A surface that mixes carboxylates with exposed isoleucines and threonines poses a double problem: a binder must cover the greasy side chains while compensating the polar groups for the water they lose. Here that surface belonged to a PKD domain-containing protein from Methanococcoides vulcani, and the binder was an antibody Fv.

Target sequence: YTVNLTVSNGNGTDTQIKTNYITVIESVMPVADFTANVTEGIAPLTVAFTDNSTDAISWAWDIDDNGTVDYTTQNPVHTYTIPGLYTVNLTVSNGNGTDTKTITDYITVIEPVMPVADFTANVTEGIAPLTVA

Starting Fv: VH: EVQLQESGPSLVKPSQTLSLTCSVTGDSVSSGRWSWIRKFPGNKLEYMGYIDHDGDTYYHPSLKSRISITRDTSKNQHYLQLSSVTTEDTATYYCANTKRGYWGEGTLVTVSA VL: DIVLTQSPATLSVTPGDSVSLSCRASQSVDVKLHWYQQKSHESPRLLIKYVSQLQSGIPSRFSGSGSGTDFTLSINSVETEDFGMYFCQQTKSLPYTFGGGTKLEIK

A model of the two together, with the target as the first chain:
Amino acid sequence: YTVNLTVSNGNGTDTQIKTNYITVIESVMPVADFTANVTEGIAPLTVAFTDNSTDAISWAWDIDDNGTVDYTTQNPVHTYTIPGLYTVNLTVSNGNGTDTKTITDYITVIEPVMPVADFTANVTEGIAPLTVA
Amino acid sequence: EVQLQESGPSLVKPSQTLSLTCSVTGDSVSSGRWSWIRKFPGNKLEYMGYIDHDGDTYYHPSLKSRISITRDTSKNQHYLQLSSVTTEDTATYYCANTKRGYWGEGTLVTVSA
Amino acid sequence: DIVLTQSPATLSVTPGDSVSLSCRASQSVDVKLHWYQQKSHESPRLLIKYVSQLQSGIPSRFSGSGSGTDFTLSINSVETEDFGMYFCQQTKSLPYTFGGGTKLEIK
């Protein structure tokens, strides 16, 4: 990381300051990883994503693989309103680089099932037992 | 277009290990969920298990001591191994991605002395 | 394990008849019930996902209904190409399970 040199005057010198911390910079690459609290349900589906990345200091979530970053918070919550299969990307970064994890077809959003109309209830007063509600 | 093709022996002797390969084209086995399903004589279907995007597996409880599902992402293949087979393991074996509705053609494996 | 019971085991019909195939689950599978067709010497073909979602390329004479534990596959005006086996499958709980099948055959 950045060398911080503080020079104290007087009659002394300080040649020892910089050797200890310059060599500590390790090329620790971040590793992207994540989970979701649910991966399948009827629209609208609210999903809470949990970051499980290591050595990350920033996050970029593309929750539908459209190439647009949708969230930059660590643990976003997203609601899917359109049925489909969604691929989710998480790109994480630190000072040494980036890493991306992609999970194909991770979130399944199901189209709501159309209720079957009960024609008996609509036509007959007094009512079939199925449609007392 | 995604295509799945099973390959392996059609005849296996009891107590041996059944080994099958699923070759996938048009999609990557390193992402998504890839399954094995078998159909017994008499039309009973059994979901055997899967391997997912992390390489984690699920196995049907009745098979757990004998089954292994693995993959080779460089060959874009996934594999079924079923050890200690008996004649009751005679079935047509399918590889599949059931979320997408992709099925292989199936391969009949007969277990016979 | 969730058991799926299909009835009837065999259904003999003349082309042009309309039919209904039943699938009953031993416990609720919500909407996670799917229908497959399998003709002789072919792999299973997904017809309907999630009770009623007709898959691309599947003729509109096929439809699905039901919820919870009782599900129906309907074929309006059976065609000769429809003869074969029909299976329901649940994906609510692992292990995923299939019904025992209904054989649709020509009378």

Every structure and effect on binding below was computed rather than measured. Numbering is sequential along each chain, and the template means the best design so far.

The first design made light-chain Ser52Arg in CDR-L2, where serine had only grazed target Val113. The replacement was predicted to strengthen binding, and this design became the template. Arginine formed a salt bridge with target Glu111, hydrogen-bonded to the Pro112 backbone and rested against Met114. Its reach probably helped, although contacts also shifted elsewhere: heavy-chain Ser31 and light-chain Gln53 gained hydrogen bonds, while light-chain Val31 and Val51 left target Val113.

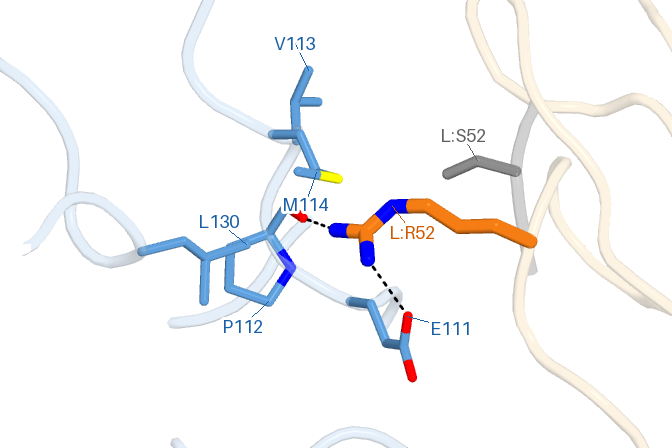
Light-chain Ser52Arg, with the old side chain gray, the new one orange, and target residues including Glu111, Pro112 and Met114 blue. Each close-up shows one of several predicted models, with close polar atoms joined by dashes; a bond that most other predictions lack is treated as absent in the text.

Next came heavy-chain Ser31Arg + light-chain Lys32Gly + Tyr50Lys. Serine had hydrogen-bonded to target Thr104, lysine had paired with Glu40, and tyrosine had hydrogen-bonded to Glu40 while covering Thr108 and Ile110. With these replacements, binding was expected to be far poorer. The variant could not be placed reliably, so the loss of partners for target Glu40 was only a plausible cause.

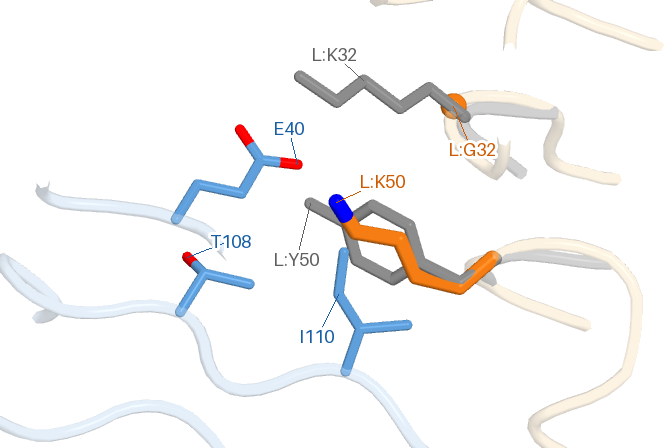
Light-chain Lys32Gly + Tyr50Lys, overlaid on the template's pose beside target Glu40, Thr108 and Ile110.

Heavy-chain Lys99Leu changed a CDR-H3 residue that had hydrogen-bonded to the backbone of target Asp105. Think of it as a predicted downgrade to binding. Leucine lay against target Leu85, but its side chain could donate no hydrogen bond, and heavy-chain Ser31 and light-chain Gln53 lost hydrogen bonds too. The added packing apparently did not repay those losses.

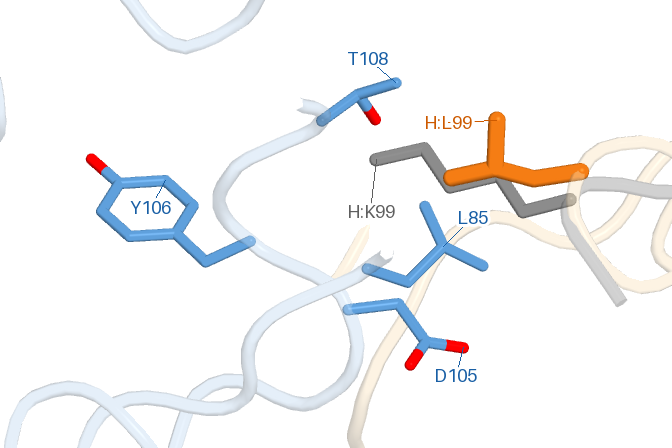
Heavy-chain Lys99Leu with target Leu85, Asp105, Tyr106 and Thr108.

Heavy-chain Ser31Thr added a methyl group in CDR-H1, where serine had touched target Thr102 and hydrogen-bonded to Thr104. As I read the prediction, this was a gain for binding, and it was carried forward. Threonine kept the packing and most of the hydrogen bonding. No new contact explained the gain, though branching may have steadied the hydroxyl.

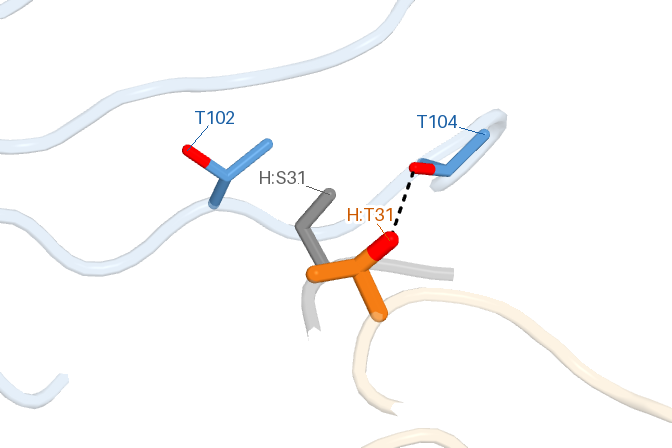
Heavy-chain Ser31Thr with target Thr102 and Thr104.

Heavy-chain Asp27Ser + His53Thr + Lys99Arg followed. Aspartate had brushed target Thr104, histidine had lain against Ile103 and Tyr106, and lysine had bonded to the Asp105 backbone. In silico, the combination lowered affinity. Serine made no lasting contact, threonine retained only target Ile103, and arginine merely skimmed Leu85 and Asp105. Either the reduced packing or the missing lysine hydrogen bond could have been responsible.

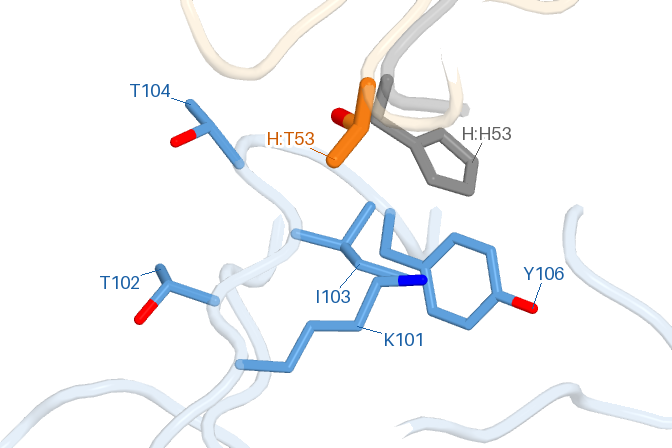
Heavy-chain His53Thr with target residues including Ile103 and Tyr106.

Light-chain Gln53Lys replaced an amide that had leaned on target Glu111 and hydrogen-bonded to its backbone. The modelled complex held together far less tightly than the template's. Lysine scarcely reached the glutamate, suggesting that a nearby opposite charge was no substitute for a well-placed hydrogen bond.

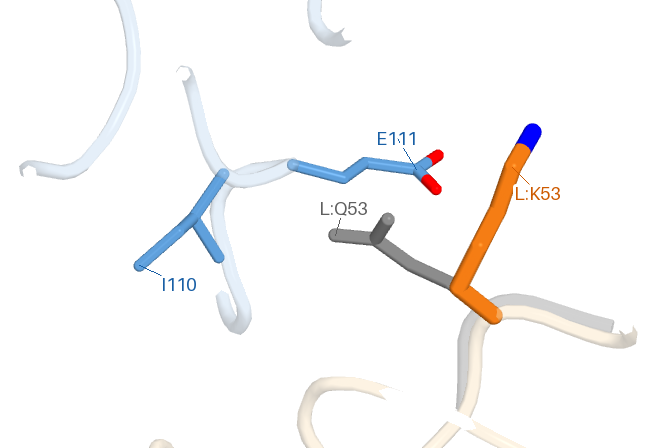
Light-chain Gln53Lys with target Ile110 and Glu111.

Heavy-chain Ser28Pro + Gly32Ala + light-chain Gln53Thr changed that same glutamine, a serine without stable target contact, and a glycine that had grazed target Thr104. Together they were predicted to strengthen binding, and all entered the template. Threonine hydrogen-bonded to target Glu111, alanine settled against Thr104, and proline stayed clear. Light-chain Val31 and Lys32 also gained packing. A snugger fit seemed likely, but no single replacement could take the credit.

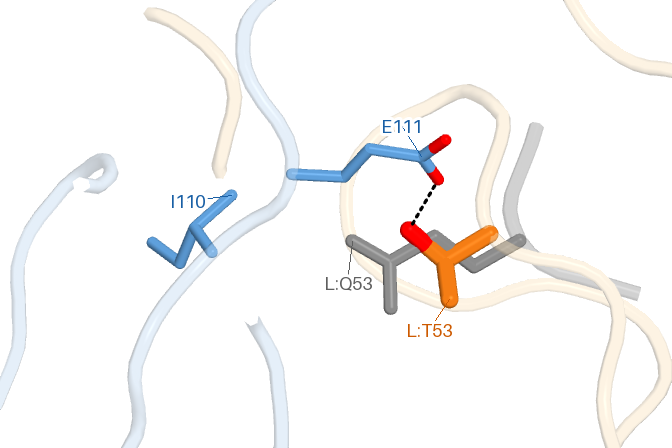
Light-chain Gln53Thr with target Ile110 and Glu111.

Heavy-chain Thr31Ile + Arg100Lys + light-chain Thr53Ser altered the threonines bonded to target Thr104 and Glu111, and an arginine that had paired with Asp105 while touching Leu85. Once these were made, predicted binding was far poorer. Isoleucine kept the backbone hydrogen bond but lacked the hydroxyl's, lysine kept the salt bridge but lost target Leu85, and serine hardly met Glu111. These losses may have added up.

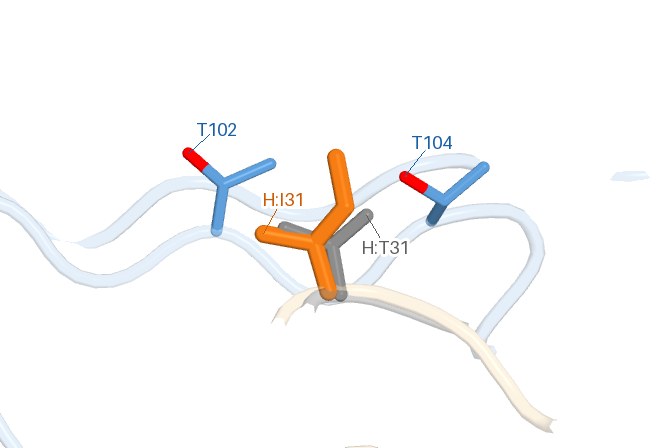
Heavy-chain Thr31Ile with target Thr102 and Thr104.

Another design carried light-chain Val31Ala + Tyr50Arg + Arg52Asn. Valine had contacted target Ile42, Ile110 and Val113, tyrosine had spanned Glu40, Thr108 and Ile110, and arginine had run from Glu111 to Met114. Consider this a large downgrade to computed binding. No trustworthy arrangement emerged, though stripping hydrophobic cover from target Ile110 was a reasonable suspect.

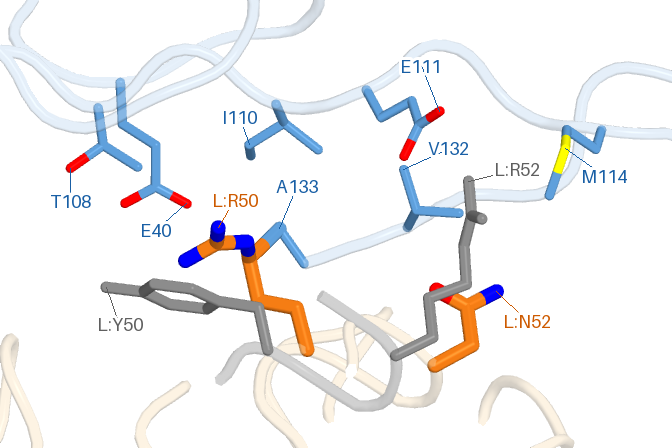
Light-chain Tyr50Arg + Arg52Asn with target residues including Glu40, Ile110 and Glu111.

Light-chain Asp30Gly + Arg52Gln + Thr91Ser exchanged the arginine paired with target Glu111, along with residues that had no lasting target contact. To my eye, the prediction was a non-event for binding, and the template stayed. Glutamine lost the salt bridge but still touched target Val113 and bonded to the Pro112 backbone. Reaching that backbone may therefore have mattered more than charge.

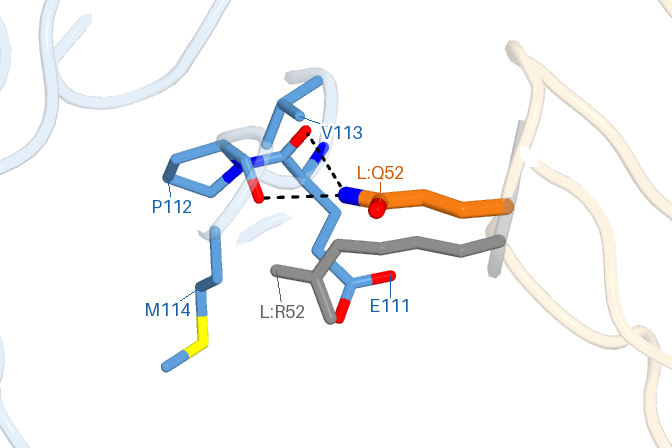
Light-chain Arg52Gln with target Glu111, Pro112, Val113 and Met114.

Light-chain Val31Ile + Lys32Arg + Tyr50Ser revisited the valine and tyrosine over target Ile110 and the lysine paired with Glu40. In silico, affinity fell sharply. Isoleucine retained target Ile42 and Ile110 but not Val113, arginine preserved the salt bridge, and serine only brushed Ile110. Losing the tyrosine's ring and hydrogen bond was the likeliest cause.

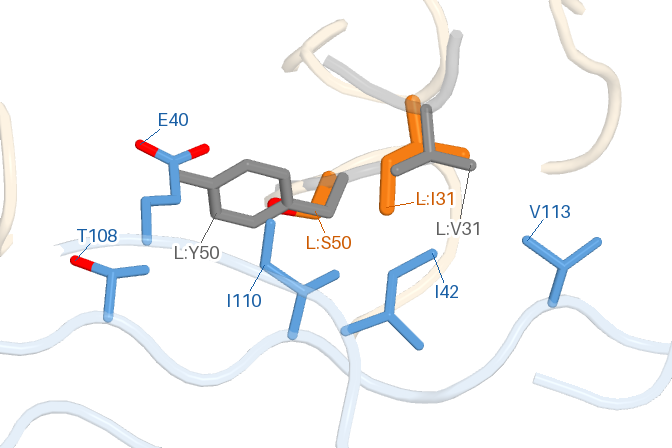
Light-chain Val31Ile + Tyr50Ser with target Glu40, Ile42, Thr108, Ile110 and Val113.

Heavy-chain His53Glu + Arg100Trp + light-chain Arg52Val replaced the histidine on target Ile103 and Tyr106 and the arginines paired with Asp105 and Glu111. This variant was predicted to bind far less tightly than the template. Its position on the target remained uncertain, but removing positive charges and adding a carboxylate probably suited the acidic surface poorly.

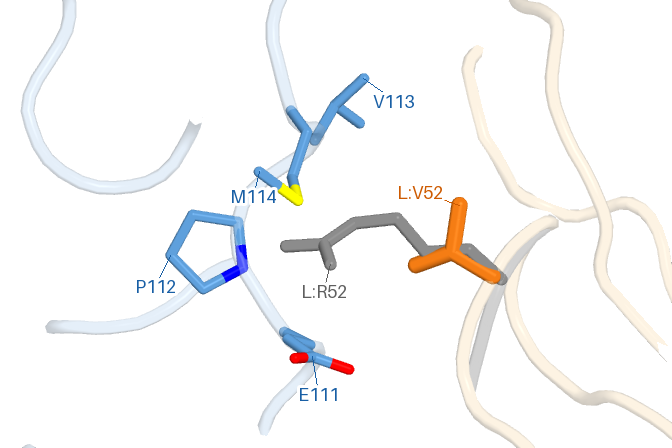
Light-chain Arg52Val, overlaid on the template's pose beside target Glu111 through Met114.

Heavy-chain Thr98Leu changed a CDR-H3 residue with no persistent target contact. It left predicted binding about unchanged and was not kept. Leucine did not engage the target either, which probably explained the indifference.

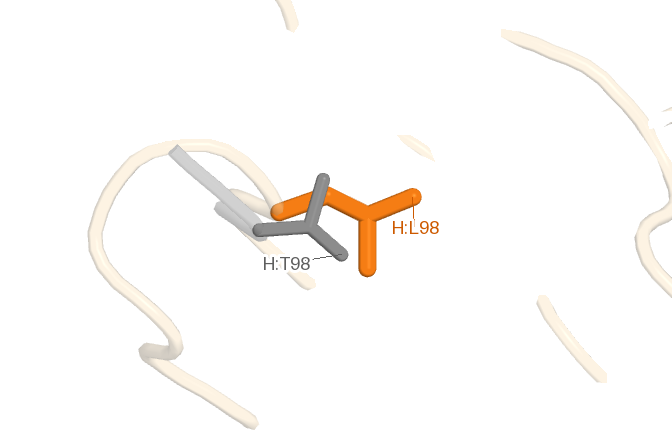
Heavy-chain Thr98Leu, with no target residue near enough to draw.

In heavy-chain Arg33Thr + light-chain Lys32Arg + Lys92Asn, only light-chain Lys32 had consistently touched the target, pairing with its Glu40. With these replacements, binding was expected to be better, and all were adopted. Arginine kept the packing and salt bridge, while threonine and asparagine made no steady contact. The contacts did not explain the gain or single out its source.

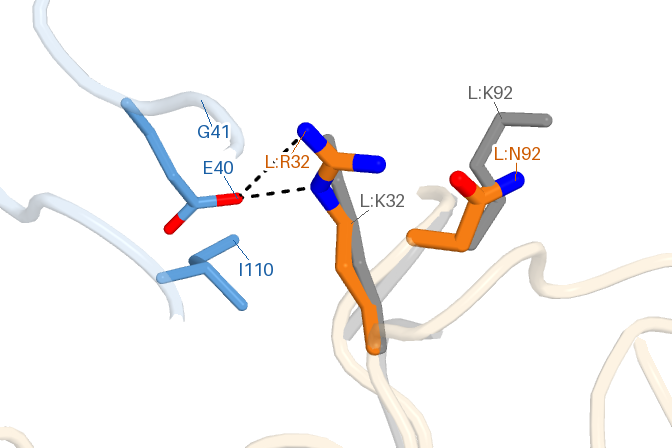
Light-chain Lys32Arg + Lys92Asn with target Glu40, Gly41 and Ile110.

That design was the best overall, with a confidently modelled interface and far better predicted binding than the start. It carried heavy-chain Ser28Pro + Ser31Thr + Gly32Ala + Arg33Thr and light-chain Lys32Arg + Ser52Arg + Gln53Thr + Lys92Asn.

Final Fv: VH: EVQLQESGPSLVKPSQTLSLTCSVTGDPVSTATWSWIRKFPGNKLEYMGYIDHDGDTYYHPSLKSRISITRDTSKNQHYLQLSSVTTEDTATYYCANTKRGYWGEGTLVTVSA VL: DIVLTQSPATLSVTPGDSVSLSCRASQSVDVRLHWYQQKSHESPRLLIKYVRTLQSGIPSRFSGSGSGTDFTLSINSVETEDFGMYFCQQTNSLPYTFGGGTKLEIK

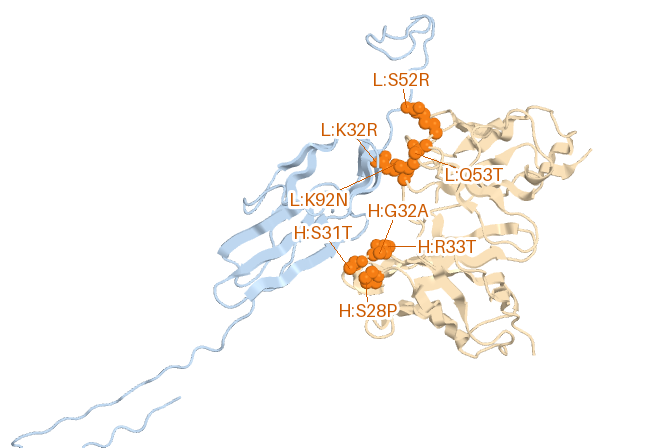
The final complex, with the target pale blue, the binder pale orange and side chains that differ from the start as orange spheres.

On the light chain, the predictions favored Val31 and Tyr50 over the hydrophobic patch around target Ile110, with a positive residue at position 32 facing target Glu40. They also favored arginine or glutamine at light-chain 52 to reach the target's Pro112 backbone, and threonine or glutamine at light-chain 53 to hydrogen-bond with target Glu111.

On the heavy chain, they favored Thr31 against target Thr102 and Thr104, His53 on target Ile103, and Lys99 and Arg100 at target Asp105. Heavy-chain Asp54 paired with target Lys101 while close to the like-charged Asp33, but was never varied.

The predictions argued against leucine at heavy-chain 99 and lysine at light-chain 53. Every design that replaced light-chain Tyr50 or heavy-chain Arg100 also fared far worse, though neither was changed alone. Overall, this acidic site appeared to reward well-placed hydrogen bonds and hydrophobic cover more reliably than extra positive charge.